A nanobody against a bacterial FeoA-like domain

The starting design was a nanobody (VHH) of 124 residues, modelled against a bacterial ferrous iron transporter FeoA-like domain-containing protein. It lay across a helix and a neighbouring strand of the target. All structures and binding outcomes described here were computed, and none was measured.

Target sequence: MSSGLPIVKLGTVPIGSRLRLLGYEPTARDYKRKLLAMGLTPGVEILVKRYAPLGDPIEIEVRGFALSLRKEEANALCVSLITGEQE

Starting nanobody sequence: QVQLVESGGGLVQAGDSLRVSCAGSGFTFSEHVMGWFRQAPGKEREFVASIVDDGLSLYADSVRGRFTISRDNAESMMYLQMNSLKPEDTAVYYCAARSLEKVSFGEAEAYDYWGQGTQVTVSS

Folding the sequences together gives this model.
């Protein structure tokens, strides 16, 4: 039996974290459309590469491609860490 | 009749910068994802960069940090600023457009409209 993986905010994890895209916030339709158009579909793995000094934008890598997300775009993503649970 | 017309290609030395442009007409520019592809002699066409209507951009790893894609929706223009050019960047550069409704990571097959290309040659 497994629980659902905890959803985290993309901007709260350390650089180098690997995340899985689970879906999109229901209220983020305009951002969802644009991010889907760039290939960010549920199931993709996201690598956090860099946070800008002001916390915006967030640089990520997906399938070897580079993408810079503004905070609002990053907030549209429902992601989980690709790690085992820890105590 | 959709048209995409590239310009700004040329011959430059390694380490130089060059800016290529694409003018779009015959479609609603702001409703499309715009992209740059390139094809070197004897090689397959490869994705370079793409940009959605509000500036969110995707780059191939080989150009990340050196190339910058941009667009001006009011003028129906897209640009590619190419810095720190290398001989490996020598190619015909193509402007392309696809519907924002399509999902793509850079597959050329997703693009509906193509320009004729502009030659960029980087000598060592």
């Amino acid at each position: 039996m497994s629980s659902g993986l905890p959803i985290v905010k993309l901007g709260t994890v350390p650089i180098g974290s690997r995340l899985r895209l689970l879906g999109y916030e229901p209220t983020a339709r305009d951002y969802k459309r644009k991010l889907l158009a760039m290939g960010l579909t549920p199931g993709v793995e996201i690598l956090v590469k860099r946070y800008a000094p002001l916390g915006d934008p967030i640089e990520i890598e997906v399938r070897g491609f580079a993408l810079s997300l503004r905070k609002e775009e990053a907030n549209a993503l429902c992601v989980s860490l690709i790690t085992g649970e820890q105590e | 009749q959709v048209q995409l017309v590239e310009s700004g290609g040329g011959l430059v030395q390694a380490g130089d910068s060059l800016r290529v442009s694409c003018a779009g007409s015959g479609f609603t520019f702001s409703e499309h994802v715009m992209g740059w592809f390139r094809q070197a002699p004897g090689k397959e066409r490869e994705f370079v960069a793409s940009i959605v209507d509000d500036g969110l951009s995707l780059y191939a790893d080989s150009v990340r940090g050196r190339f910058t894609i941009s667009r001006d929706n009011a003028e129906s223009m897209m640009y590619l600023q190419m810095n720190s050019l290398k001989p490996e960047d020598t190619a015909v550069y193509y402007c392309a457009a696809r519907s924002l409704e399509k999902v793509s990571f850079g597959e050329a097959e997703a693009y509906d409209y193509w320009g004729q290309g502009t030659q960029v040659t980087v000598s060592s």

Residues are numbered sequentially along each chain, not by an antibody convention. The binder's CDR2 spanned helix and strand: Val52 and Leu56 packed against the target's Met38, Asp53 and Asp54 paired with its Lys34, and Leu58 rested on its Phe65 and Leu67. In CDR3, Leu100 and Val103 touched the helix, while Phe105 lay among the target's Gly39, Val62, Arg63 and Phe65. From the framework, Phe47 met the target's Phe65 and Arg64 formed a salt bridge with its Glu59. Every swap below was made in the binder and compared with the best design so far.

Step 1. Swapping leucine 100 to methionine in CDR3 was predicted to improve binding. Leucine had packed against the target's Arg33 and Ala37, and methionine kept both while also reaching Lys34. Its longer, flexible chain probably suited the nonpolar stems of these basic residues. Elsewhere, the binder's Leu58 replaced Leu56 against the target's Met38. The swap was carried forward.

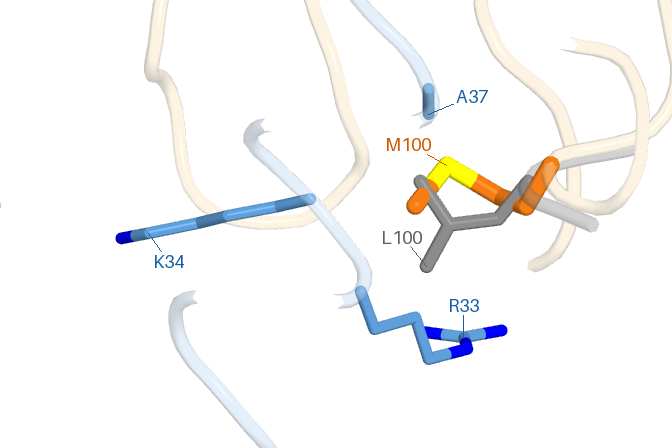
Leucine 100 to methionine beside target Arg33, Lys34 and Ala37, with the old side chain gray, the new one orange and target residues blue. Here and below, any dashes link polar atoms that lie close in one sampled model; only those that persist from model to model count as bonds in the text.

Step 2. Glutamate 101 to aspartate, also in CDR3, left predicted affinity about the same. Glutamate had made no steady contact, whereas aspartate formed a salt bridge with the target's Arg33. An exposed ion pair may gain little over the same charges surrounded by water. The swap was not kept.

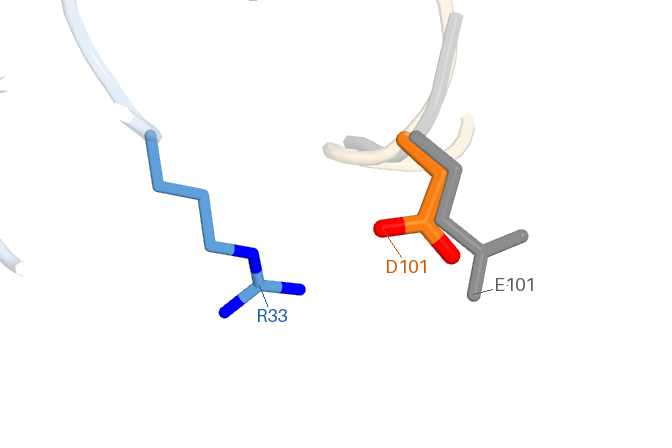
Glutamate 101 to aspartate, with target Arg33.

Step 3. With valine 52 to threonine in CDR2, the design was predicted to bind more weakly. Valine had packed against the target's Lys34 and Met38, but threonine retained only Met38. The two side chains are similar in shape, so trading a methyl for a hydroxyl at a nonpolar contact was the likely cost. Valine stayed.

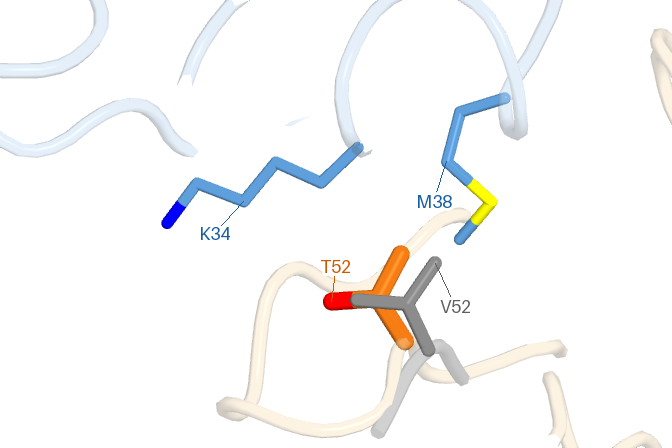
Valine 52 to threonine, with target Lys34 and Met38.

Step 4. Tyrosine 59 to aspartate in CDR2 came out behind in the prediction. The position's backbone hydrogen bond to the target's Ala66 survived, so its own contacts did not explain the loss. Farther away, the binder's Val103 lost touch with the target's Leu36. The aromatic ring may have helped support the binder's structure, and tyrosine was retained.

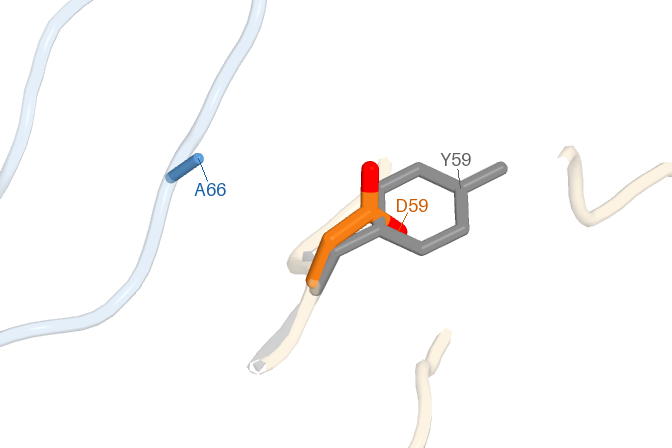
Tyrosine 59 to aspartate, with target Ala66.

Step 5. Phenylalanine 105 to tyrosine in CDR3 gave a large predicted loss. Tyrosine kept the packing against the target's Gly39, Val44, Val62, Arg63 and Phe65, and even added a hydrogen bond to the Gly39 backbone. The contacts alone did not account for this result, although the hydroxyl may have been costly to bury in a mostly nonpolar site. The swap was discarded.

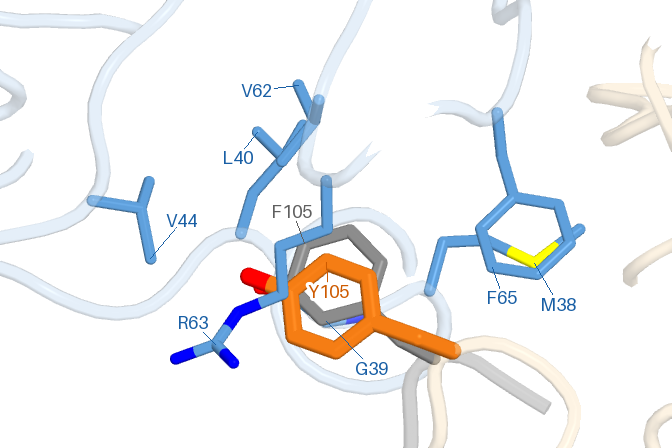
Phenylalanine 105 to tyrosine, with target residues including Gly39, Val44, Val62, Arg63 and Phe65.

Step 6. Serine 50 to arginine in CDR2, with arginine 98 to tyrosine and serine 104 to glutamine in CDR3, was predicted to impair binding severely. No reliable pose emerged. Previously, Ser50 had grazed the target's Met38, Arg98 had hydrogen-bonded to the backbone of its Ala37, and Ser104 had paired backbones with its Gly39. Crowding or the loss of the arginine's bond could have been responsible, but the swaps were not separable and none was kept.

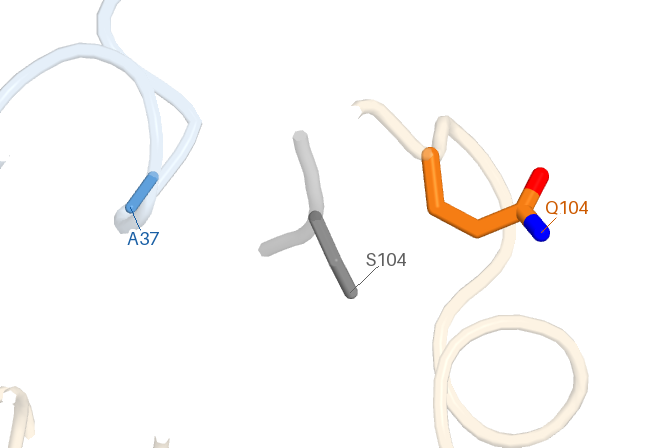
Serine 104 to glutamine, overlaid on the earlier pose, with target Ala37.

Step 7. Leucine 56 to isoleucine and tyrosine 59 to phenylalanine in CDR2, with phenylalanine 105 to methionine in CDR3, came out ahead in the prediction. Ile56 kept the target's Lys34 and Leu35, gave up Leu67, and added Met38, Leu69 and Glu73. Phe59 preserved the backbone bond to Ala66, and Met105 held the phenylalanine's contacts except Val44. The binder's Glu31 gained a salt bridge with the target's Arg33, while Asp54 left both Lys34 and the like-charged Glu73. Nonpolar side chains of new shape may have fitted better, though no single swap could be credited. All three were carried forward.

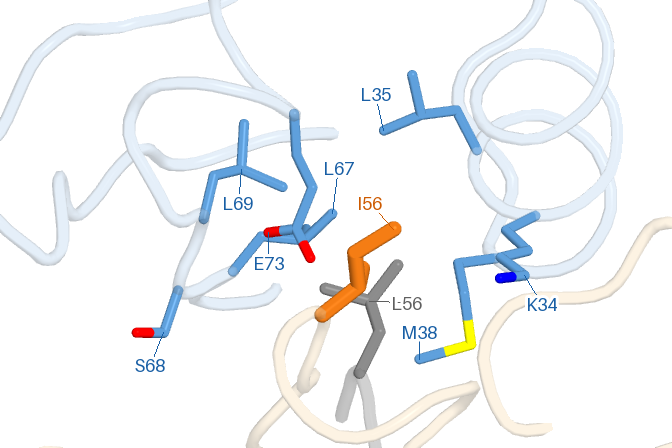
Leucine 56 to isoleucine, with target residues including Lys34, Leu35, Met38, Leu67, Leu69 and Glu73.

Step 8. After valine 33 to leucine in CDR1, with isoleucine 56 to serine and leucine 58 to phenylalanine in CDR2, predicted affinity was far lower. The complex could not be placed with confidence. Val33 had touched the target's Met38, Ile56 had packed between helix and strand, and Leu58 had covered Phe65 and Leu67. Serine would remove nonpolar surface while the other swaps added bulk, and either could have spoiled the fit. The step 7 design remained the best so far.

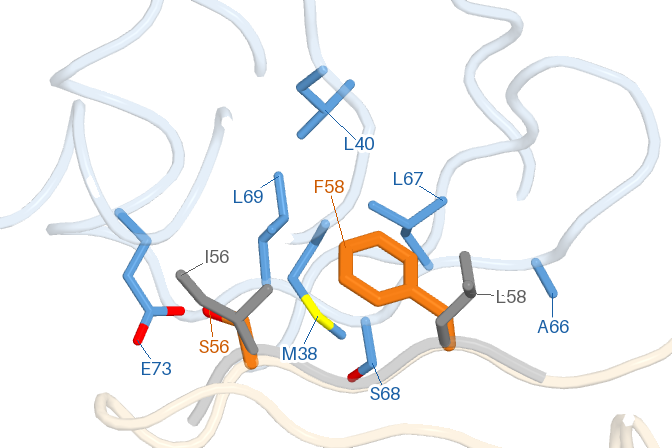
Isoleucine 56 to serine and leucine 58 to phenylalanine, overlaid on the earlier pose, with target residues including Met38, Leu67 and Leu69.

Step 9. Valine 52 to tryptophan and leucine 58 to tryptophan produced a large predicted loss, with no dependable pose. Valine had fitted against the target's Lys34 and Met38, and leucine against its Phe65 and Leu67. Tryptophan is also hydrophobic, but two such large rings were probably more than this space could hold. Neither was kept.

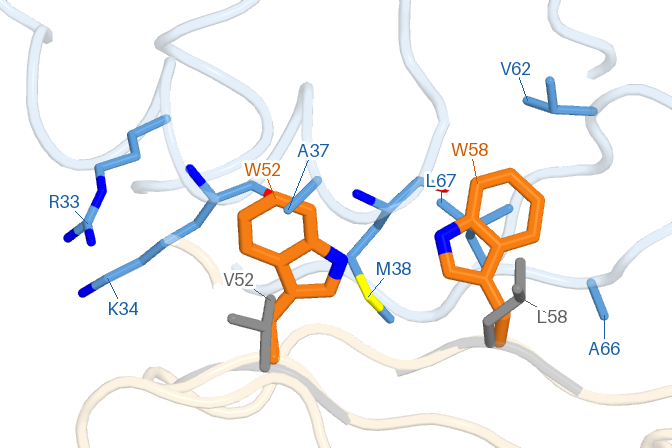
Valine 52 and leucine 58 to tryptophan, overlaid on the earlier pose, with target residues including Lys34, Met38 and Leu67.

Step 10. With valine 52 to glutamine and leucine 58 to glutamate, the binder was predicted to bind far more weakly. Its placement was again uncertain. The swaps would put an amide and a charge where hydrocarbon had met the target's Met38, Phe65 and Leu67, side chains that offer little to replace lost water. Both were dropped.

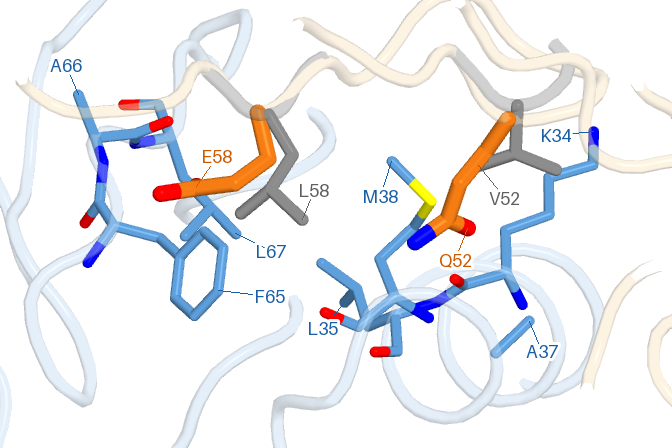
Valine 52 to glutamine and leucine 58 to glutamate, overlaid on the earlier pose, with target residues including Lys34, Met38, Phe65 and Leu67.

Step 11. With aspartate 54 to serine and serine 57 to alanine in CDR2, the design was predicted to bind more tightly. Asp54 had by then been paired with the target's Arg70, and serine instead packed against Lys34. Ser57 had made a backbone hydrogen bond with the target's Ser68, whereas alanine only brushed that strand and Met38. The binder's Met100 regained Lys34 and Ala37, while Val33 and Ile56 lost Met38. These mixed changes offered no clear explanation, though the loop may have settled more comfortably. Both swaps were carried forward.

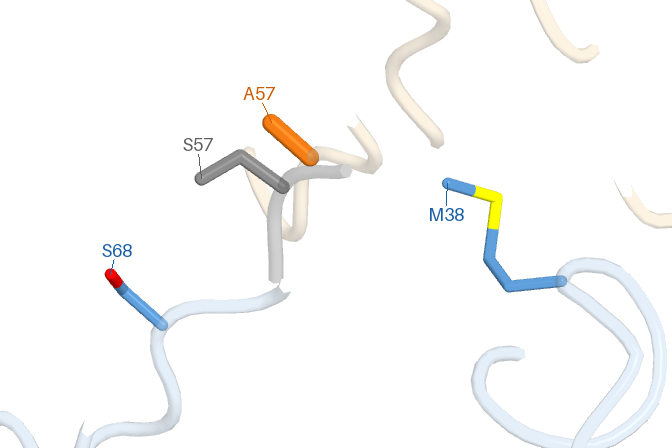
Serine 57 to alanine, with target Met38 and Ser68.

Step 12. Valine 52 to threonine, isoleucine 56 to leucine and methionine 100 to isoleucine fell far behind in the prediction. No trustworthy pose was found. All three original residues had packed against the target's Lys34, so these modest changes converged on one part of the helix. Threonine had already caused a predicted loss alone in step 3, but the share of each swap here was unknown. None was retained.

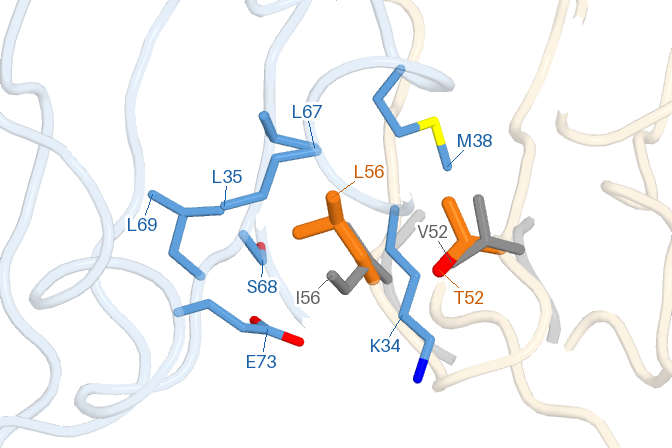
Isoleucine 56 to leucine and valine 52 to threonine, with target residues including Lys34, Leu35, Met38 and Glu73.

Step 13. Isoleucine 56 to leucine with leucine 58 to arginine was predicted to impair binding greatly, and left the pose unresolved. Ile56 had touched the target's Lys34, Leu35 and Glu73, and Leu58 its Phe65 and Leu67. Because earlier designs had accommodated Leu56, a charge on the hydrophobic strand surface was the likelier cause, although it was not tested alone. The pair was discarded.

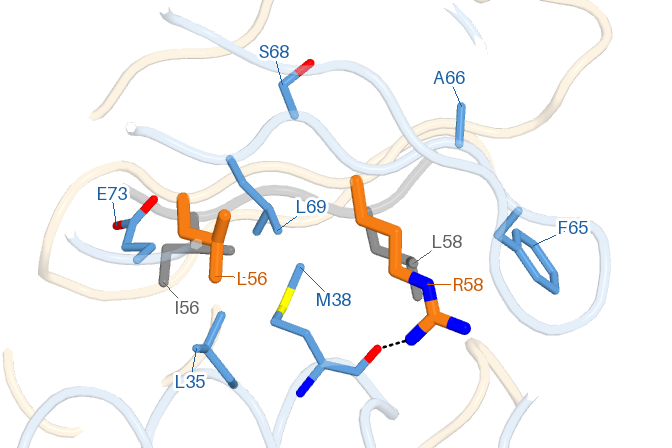
Isoleucine 56 to leucine and leucine 58 to arginine, with target residues including Leu35, Met38, Phe65 and Glu73.

Step 14. Histidine 32 to tyrosine in CDR1 and valine 103 to proline in CDR3 made no appreciable difference to predicted binding. Neither residue at position 32 made steady contact. Proline kept valine's packing on the target's Leu36 and added Thr41, suggesting that this edge of the site accepted either compact side chain. The best design so far was unchanged.

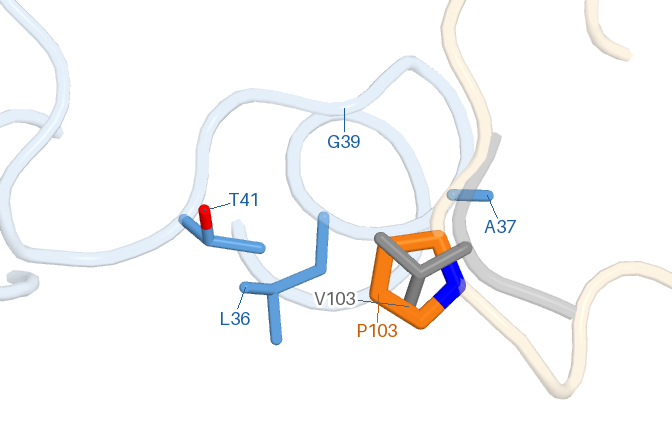
Valine 103 to proline, with target Leu36, Ala37, Gly39 and Thr41.

Step 15. For isoleucine 56 to valine with phenylalanine 59 to methionine, predicted affinity was much lower. Valine, one carbon shorter, kept the target's Leu35 and Glu73 but lost Lys34, as did the binder's Val52. Met59 retained the backbone bond to Ala66. Looser packing on the helix, removal of the ring, or both may have been responsible. Neither swap was kept.

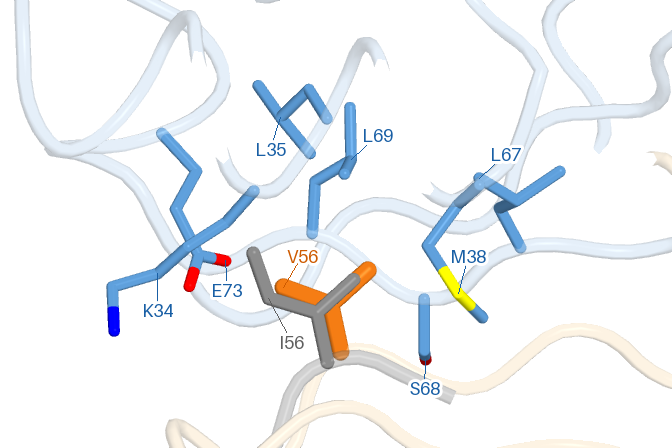
Isoleucine 56 to valine, with target residues including Lys34, Leu35 and Glu73.

Step 16. Aspartate 53 to tyrosine in CDR2, with isoleucine 56 to valine, brought a large predicted loss and no credible pose. Asp53 had formed a salt bridge with the target's Lys34, which a neutral tyrosine could not reproduce. Valine had also lost contact with that lysine in step 15, so both swaps may have loosened the same anchor. They were dropped.

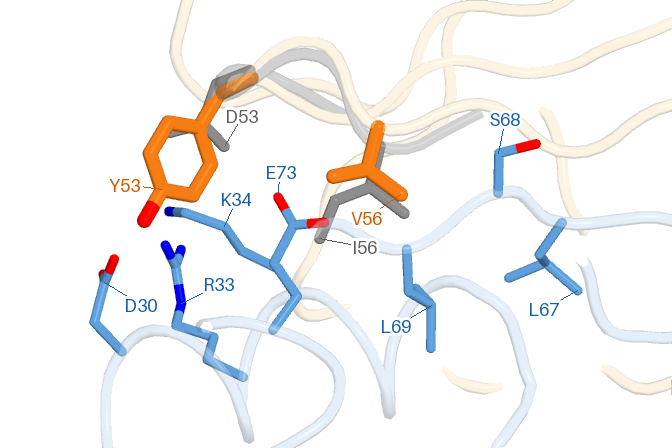
Aspartate 53 to tyrosine and isoleucine 56 to valine, overlaid on the earlier pose, with target residues including Arg33, Lys34 and Glu73.

Step 17. The variant with phenylalanine 59 to serine and methionine 100 to aspartate was predicted to bind more weakly. Ser59 maintained the backbone bond to the target's Ala66. Asp100 exchanged methionine's packing on Lys34 and Ala37 for a salt bridge with Arg33. The new ion pair apparently did not make up for the lost packing, the missing ring at position 59, or both. The variant was set aside.

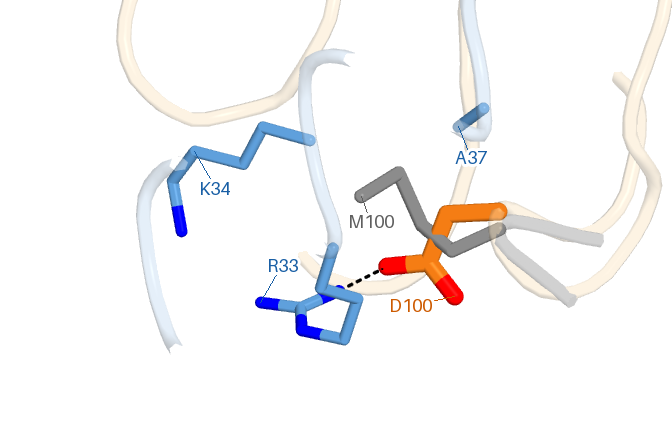
Methionine 100 to aspartate, with target Arg33, Lys34 and Ala37.

Step 18. Alanine 57 to methionine and leucine 58 to tyrosine in CDR2, with lysine 102 to isoleucine in CDR3, came out far behind in the prediction. The binder had no well-defined placement. Ala57 had only skimmed the target's Met38 and strand, Lys102 had grazed its Ala37, and Leu58 had packed on Phe65 and Leu67. Two enlarged neighbours may have crowded the strand, but the cause was not isolated. None of the swaps was kept.

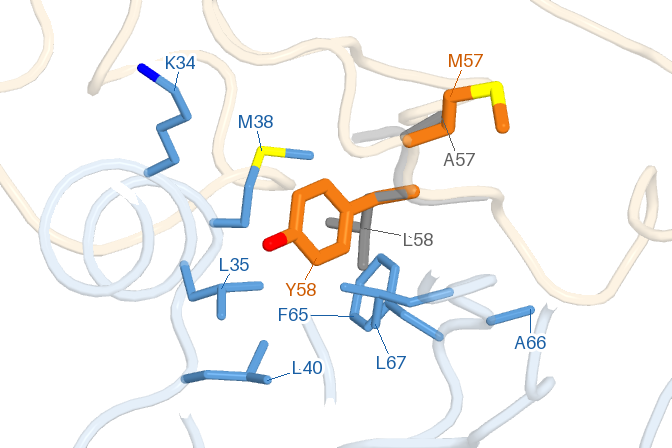
Alanine 57 to methionine and leucine 58 to tyrosine, overlaid on the earlier pose, with target residues including Met38, Phe65, Ala66 and Leu67.

The best design overall was that of step 11, carrying Ser54, Ile56, Ala57, Phe59, Met100 and Met105. It was predicted to bind far more tightly than the starting design, and its interface was modelled with confidence.

Final nanobody sequence: QVQLVESGGGLVQAGDSLRVSCAGSGFTFSEHVMGWFRQAPGKEREFVASIVDSGIALFADSVRGRFTISRDNAESMMYLQMNSLKPEDTAVYYCAARSMEKVSMGEAEAYDYWGQGTQVTVSS

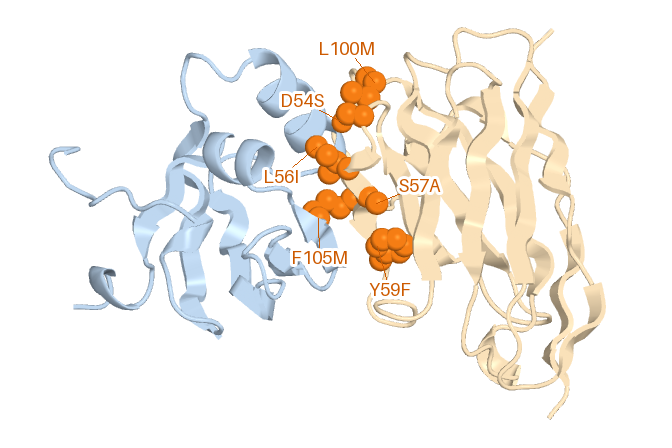
The whole final complex, with the target pale blue, the binder pale orange and the side chains that differ from the start as orange spheres.

The predictions favored closely fitted nonpolar side chains across the target's helix and strand. On the helix, these were the binder's Val52 against Lys34 and Met38, Ile56 against Lys34 and Leu35, and Met100 against Lys34 and Ala37. Toward the strand, they were Leu58 on Phe65 and Leu67, and Met105 among Gly39, Val62, Arg63 and Phe65. The preferred design also had small residues at positions 54 and 57 and an aromatic ring at 59, whose backbone bonded to the target's Ala66. It retained salt bridges from the binder's Asp53 to Lys34 and Arg64 to Glu59, and hydrogen bonds from Arg98 and Ser104 to the Ala37 backbone.

The predictions disfavored threonine at position 52 and tyrosine at 105, each tested alone, as well as aspartate at 59. Every variant that replaced Leu58, shortened Ile56 or enlarged Val52 also fared poorly, although those swaps always came with others. An added salt bridge or hydrogen bond was not enough for a predicted gain, and the models more consistently favored preserving the shape and nonpolar character of the central contacts.